Substitutions in a minibinder against a probable GTP pyrophosphokinase

The target is a probable GTP pyrophosphokinase from Rhodobacterales.

Target sequence: MGQIGKAFELALAAHAGQSDRAGAPYIGHVARVAASIPDGPDAETAQVVALLHDVVEDTDVTLETIEREFGPGIAATVDALTHREDEPPEDYHARIKADPLAITVKCADLEDNSDPARLAVLPDVTRKRLEQKYAATRAALEE

Starting binder sequence: SKEEYSRRMRVIYDILEQAEKDEDEEVLIELSVALAAKHGIDPETAREIFKELIKKEPKFKKFLFKVLKEVIEEMMKQ

Computed backbone of the complex, before any changes:
Amino acid sequence: MGQIGKAFELALAAHAGQSDRAGAPYIGHVARVAASIPDGPDAETAQVVALLHDVVEDTDVTLETIEREFGPGIAATVDALTHREDEPPEDYHARIKADPLAITVKCADLEDNSDPARLAVLPDVTRKRLEQKYAATRAALEE
Amino acid sequence: SKEEYSRRMRVIYDILEQAEKDEDEEVLIELSVALAAKHGIDPETAREIFKELIKKEPKFKKFLFKVLKEVIEEMMKQ
């Protein structure tokens, strides 16, 4: 049985009622990231990870659930994409860079977060802070 | 009943297969909305999301068809 349908259903349920920083439903962000994954031999697995990439960070879903439902490989990549409390940005970026699949998903995530139309609706201070953050993250991943 | 549920899922699967063959965006969107609504997403909000995804990029249709096929196939096994 394919894992994309299962991942999409889990993401729908987990992010139900959540909004992004611009006030739009969070599932829209998740769907755009998954659908934007480049074609390639790992695209399907990357799409599964993209659908799940914020469920551990932003919902009650645990890595244990991800491992049980999708296997240890997908769970490890979701873990790499999950920022830990008090983790320095350099350590977080290093975990992502150690996993090529995590890099693929994170790049798609950054592209969606960096959409000028979505950033334009934010207060200037918040928008500028996020733009600087995303530029720094993009630079770190390109090293 | 289980028999009625399984029969309904088979009908929906057949509709989905025909919609994929015909590239019928309306059926695709409404089945995707039904899936989202099952999981608590407001149907009008879900409709807007899926319409925008399909409008902007043709590969989003392929993605949604794949999602729906997998979900309905699993439902038919129950």
């Amino acid at each position: 049985m394919g894992q994309i349908g299962k991942a999409f259903e889990l993401a729908l349920a987990a992010h139900a009622g959540q909004s992004d920083r611009a006030g739009a439903p969070y599932i829209g962000h998740v769907a755009r990231v998954a659908a934007s994954i480049p074609d390639g031999p790992d695209a399907e697995t990357a799409q599964v990870v993209a659908l799940l990439h914020d469920v551990v960070e932003d919902t009650d879903v645990t890595l244990e659930t991800i491992e049980r439902e999708f296997g240890p490989g997908i769970a490890a990549t979701v873990d790499a994409l999950t920022h830990r409390e008090d983790e320095p940005p350099e350590d977080y970026h290093a975990r992502i860079k150690a996993d090529p699949l995590a890099i693929t998903v994170k790049c798609a995530d950054l592209e969606d977060n960096s959409d000028p139309a979505r950033l334009a609706v934010l207060p200037d201070v918040t928008r500028k802070r996020l733009e600087q953050k995303y530029a720094a993250t993009r630079a770190a991943l390109e090293e | 009943s289980k028999e009625e549920y399984s029969r309904r899922m088979r009908v929906i699967y057949d509709i989905l297969e025909q919609a994929e063959k015909d590239e019928d965006e309306e059926v695709l969107i409404e089945l995707s909305v039904a899936l989202a609504a099952k999981h608590g997403i407001d149907p009008e909000t879900a409709r807007e999301i899926f319409k925008e995804l399909i409008k902007k990029e043709p590969k989003f249709k392929k993605f949604l068809f794949k999602v729906l096929k997998e979900v309905i196939e699993e439902m038919m096994k129950q």

All structures and changes in binding described here are computed predictions, unconfirmed by measurement.

Ala36, in the binder's second helix, only grazes the target's Leu12. Does A36E improve or worsen predicted binding?

Result: It worsens it greatly. The mutant cannot be placed reliably on the target, so there are no new contacts to interpret. A larger, charged side chain may be hard to accommodate beside a nonpolar leucine.

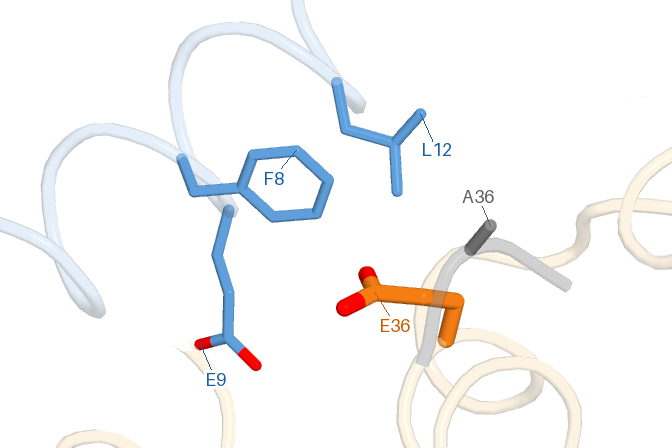
A36E is shown with the old side chain in gray, the new one in orange, and the target's Phe8, Glu9 and Leu12 in blue. In every panel, a dashed line is a polar contact in that particular model; the text counts only contacts that most of the models share.

Leu35, in the same binder helix, rests against the target's Phe8, Glu9 and Leu12. True or false: L35Q would cost the binder some predicted binding?

Result: True, binding is lost in the model. Gln35 hydrogen bonds to Glu9 but gives up the leucine's packing, and the binder's Phe50 and Phe63 also lose touch with Phe8. One polar contact seems a poor trade for this hydrophobic cluster.

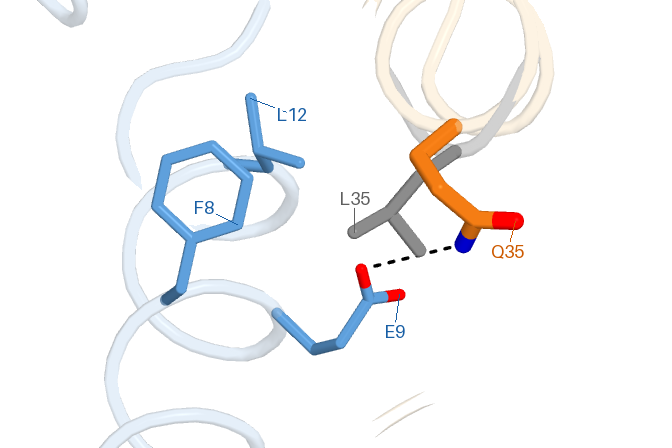
L35Q is shown with the target's Phe8, Glu9 and Leu12.

Glu70, in the binder's fourth helix, touches the target's Gly2 and hydrogen bonds to the backbone of Ile4 and Gly5, though it lies near the like-charged Glu44. Does E70M make a better or a worse binder?

Result: A worse binder, by prediction. Met70 packs against Gly2 and Ile4, but the backbone hydrogen bonds are gone. They probably matter more than relief from charge repulsion.

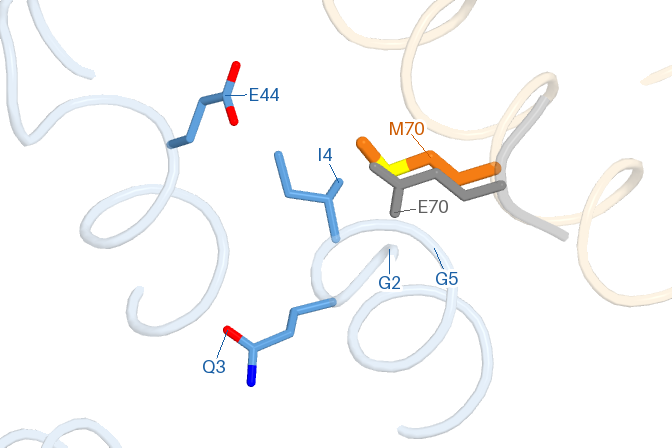
E70M is shown with the target's Gly2, Gln3, Ile4, Gly5 and Glu44.

His39, in the binder's second helix, hydrogen bonds to the target's Glu9 and touches Leu12 and Ala13. What does H39L do to affinity?

Result: It is predicted to reduce it. Leu39 still touches Glu9 and Leu12 but cannot make the hydrogen bond, and the salt bridge from the binder's Lys38 to Glu9 also disappears. That carboxylate appears to need its polar partners.

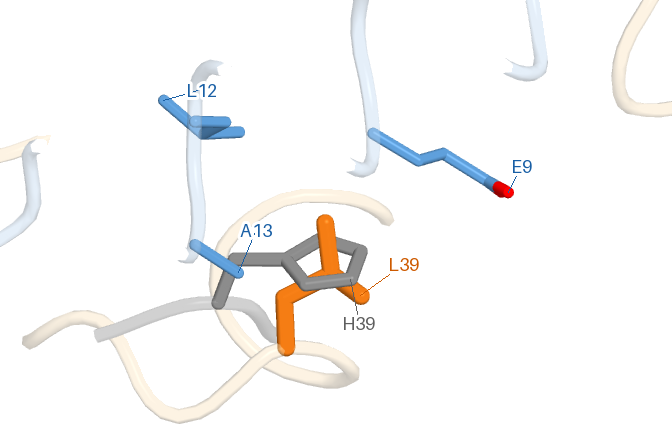
H39L is shown with the target's Glu9, Leu12 and Ala13.

The binder's Ala36 has only its glancing contact with the target's Leu12. Does A36M improve or worsen binding?

Result: It worsens predicted binding. Met36 reaches the target's Leu12 and Ile27, but the binder's Phe50 comes away from the target's Phe8. The added bulk may disturb neighboring packing.

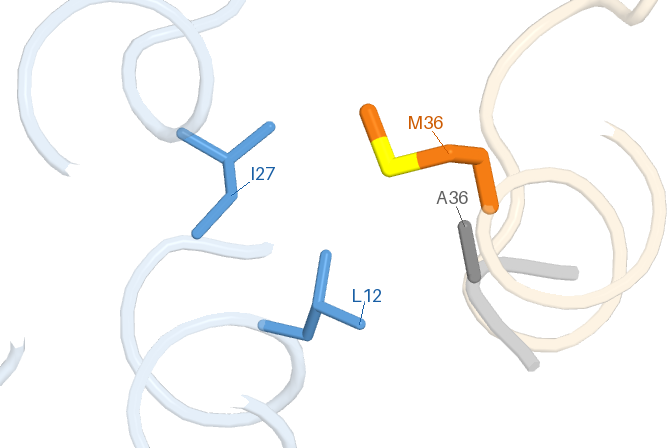
A36M is shown with the target's Leu12 and Ile27.

The binder's Glu70 holds the target's backbone at Ile4 and Gly5. True or false: E70W would weaken binding?

Result: True, the computed binding is weaker. Trp70 hydrogen bonds to the backbone of the target's Gly2 and lies against Gly2, Gly5 and Lys6, while the binder's Lys66 and Glu74 lose packing contacts. Neither tryptophan nor methionine reproduces the original hydrogen bonds, suggesting that a carboxylate suits the exposed amides at the start of this target helix.

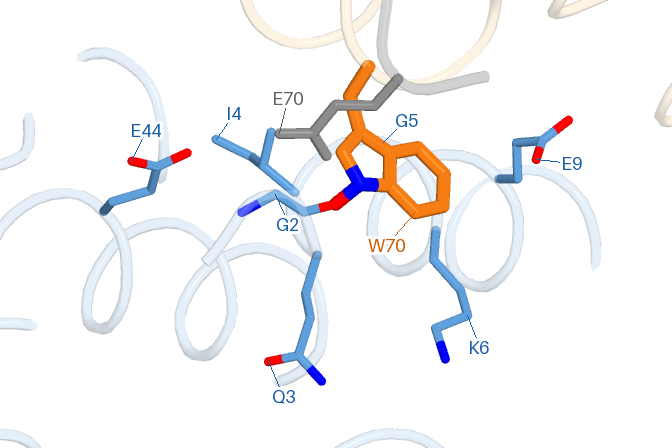
E70W is shown with target residues including Gly2, Ile4, Gly5 and Lys6.

Val71, in the binder's fourth helix, sits against the target's Gly5 and Glu9. Does V71R turn this into a better or a worse binder?

Result: A worse one, as modelled. Arg71 forms a salt bridge with Glu9 but leaves Gly5, and contacts shift elsewhere. A compact side chain probably fits better where the helices approach closely.

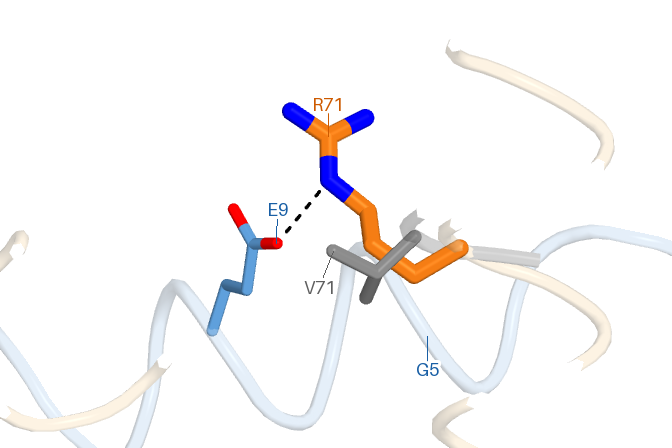
V71R is shown with the target's Gly5 and Glu9.

The binder's Ala36 scarcely reaches the target's Leu12. What does A36V do to affinity?

Result: It lowers the expected affinity. Val36 packs against Leu12, but the binder loses the His39 hydrogen bond to the target's Glu9 and the Phe50 contact with the target's Phe8. With glutamate, methionine and valine all faring worse, this position seems to have little room beyond alanine.

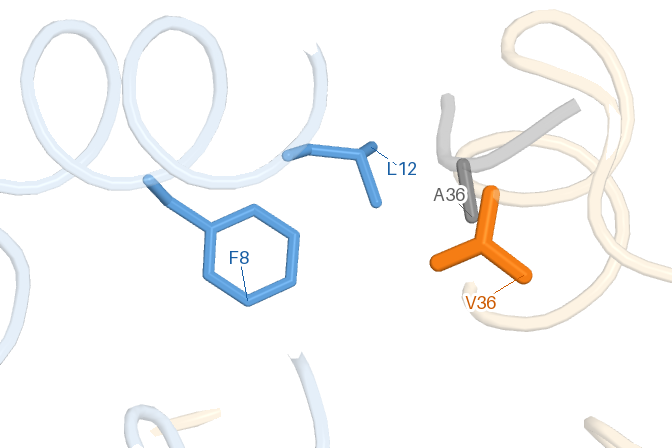
A36V is shown with the target's Phe8 and Leu12.

Ile41, in the loop after the binder's second helix, touches the target's Ile27. Does I41Y improve or worsen binding?

Result: It improves predicted binding greatly, and this mutant becomes the current lead. Tyr41 keeps the Ile27 contact, extends to the target's Leu12 and Ala16, and hydrogen bonds to the Leu12 backbone. The ring likely covers more nonpolar surface while the hydroxyl anchors it.

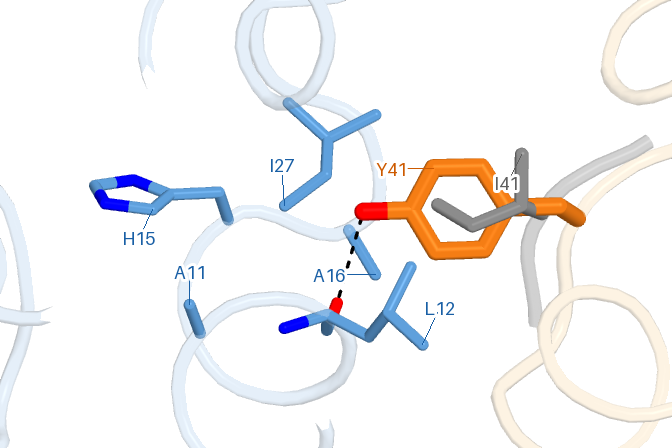
I41Y is shown with the target's Ala11, Leu12, His15, Ala16 and Ile27.

Lys38, in the second helix of the current lead, forms a salt bridge with the target's Glu9. True or false: K38P would cost some binding?

Result: True, binding is predicted to fall. Pro38 makes no lasting contact with the target, and the binder's His39 loses its hydrogen bond to Glu9. Besides removing the charge, proline may distort the helix.

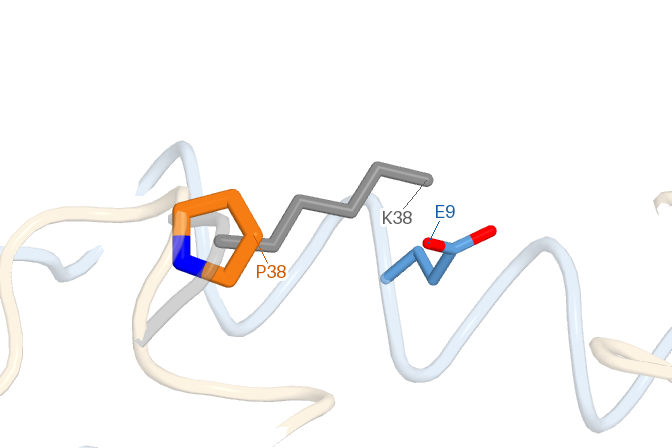
K38P is shown with the target's Glu9.

Leu53, in the binder's third helix, leans on the target's Arg32. Does L53N give a better or a worse binder?

Result: A better binder, by prediction, so L53N joins I41Y in the current lead. Asn53 still packs against Arg32 and hydrogen bonds both to it and to the backbone of the target's Gly28. Nearby, the binder's Lys56 gains packing with Arg32, and its Glu57 with the target's Ala35 and Ser36. An amide, which both donates and accepts hydrogen bonds, seems well matched to this polar spot.

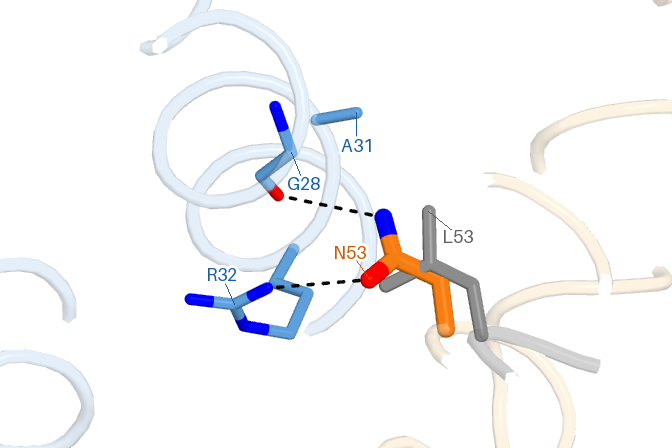
L53N is shown with the target's Gly28, Ala31 and Arg32.

Met75, in the binder's fourth helix, has no persistent contact with the target. What does M75K do to affinity?

Result: It leaves predicted affinity about the same, and the substitution is not kept. Lys75 does not engage the target either, which probably explains the indifference.

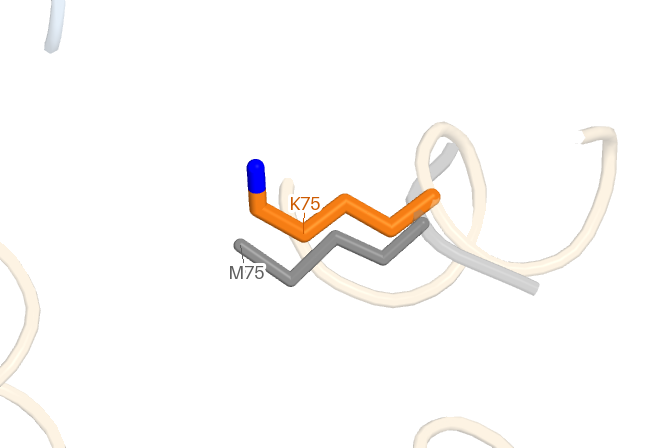
M75K is shown with no target residue close enough to draw.

Asn53 in the current lead hydrogen bonds to the target's Arg32 and the backbone of Gly28. Does N53E improve or worsen binding?

Result: It worsens the modelled binding. Glu53 forms a salt bridge with Arg32 but loses the Gly28 bond, and the binder's Phe50 and Lys56 lose packing contacts. Like leucine, glutamate has no side-chain donor for a backbone carbonyl, which may be why asparagine beats both.

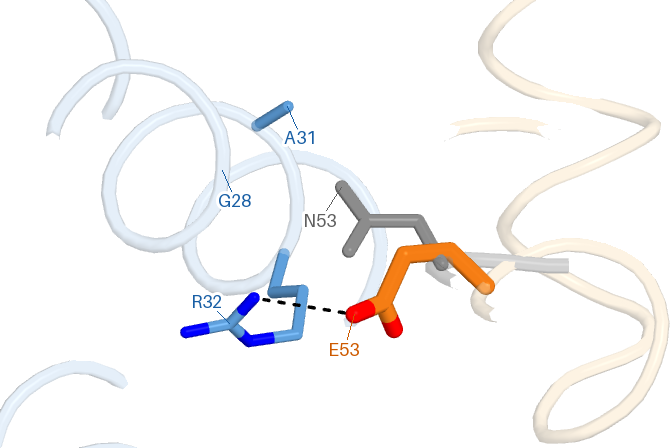
N53E is shown with the target's Gly28, Ala31 and Arg32.

Glu73, in the binder's fourth helix, has no regular partner on the target. True or false: E73K would cost some binding?

Result: False; predicted binding is roughly retained, and the current lead stays as it is. Lys73 finds no partner either, so the charge here appears to matter little.

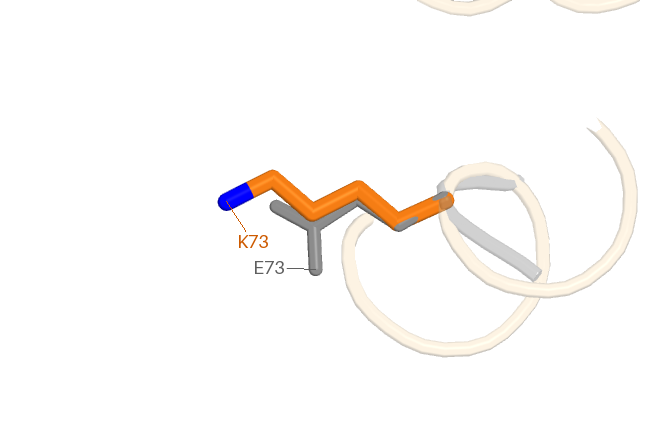
E73K is shown with no target residue near enough to include.

Lys77, near the end of the binder's fourth helix, makes no sustained target contact. Does K77E make a better or a worse binder?

Result: Neither; it stays comparable in the prediction and is not carried forward. Glu77 also remains unengaged, consistent with a position outside the working interface.

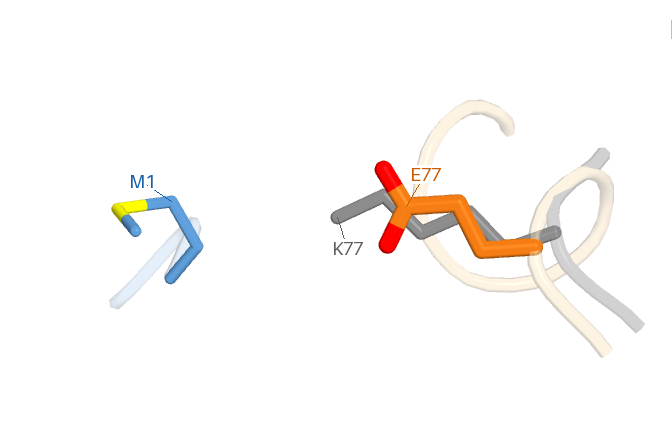
K77E is shown with the target's Met1.

Phe63, in the binder's fourth helix, nestles among the target's Phe8, Ala31, Ala34, Ala35 and Leu51. What does F63L do to affinity?

Result: It leaves computed affinity about level, and the current lead keeps Phe63. Leu63 touches only Ala34 and Ala35, and the binder's Glu70 loses a hydrogen bond to the backbone of the target's Gln3. The contacts do not explain why these losses cost so little.

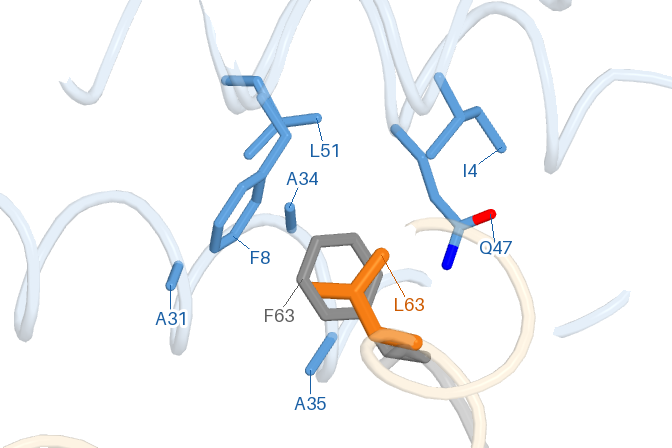
F63L is shown with target residues including Phe8, Ala31, Ala34, Ala35 and Leu51.

The best design overall carries I41Y and L53N and is predicted to bind far better than the starting binder, with a confidently modelled interface.

Final binder sequence: SKEEYSRRMRVIYDILEQAEKDEDEEVLIELSVALAAKHGYDPETAREIFKENIKKEPKFKKFLFKVLKEVIEEMMKQ

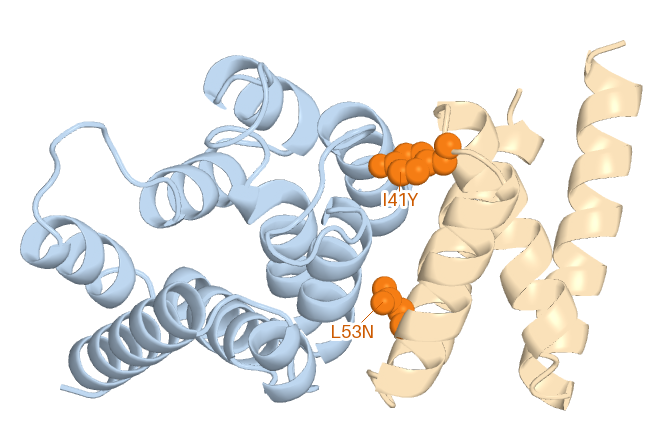
The final complex is shown with the target in pale blue, the binder in pale orange, and the I41Y and L53N side chains as orange spheres.

What does this target want from a binder? The predictions favor nonpolar cover for the target's Phe8 and Leu12, combined with hydrogen bonds to its backbone. On the binder, that means leucine at 35, tyrosine at 41, asparagine at 53 and glutamate at 70. They also favor the binder's Lys38 and His39 as polar partners for the target's Glu9, and small side chains at binder positions 36 and 71. Position 63 accepts leucine as well as phenylalanine, while 73, 75 and 77 tolerate the charge changes tried. The binder's Phe50, Phe60 and Val67 add hydrophobic packing, and its Lys59 and Lys66 add salt bridges, though no mutant tests them.

The predictions disfavor enlarging the binder's Ala36, making position 35 polar, placing proline at 38, and trading backbone hydrogen bonds or close packing for extra bulk or a new salt bridge.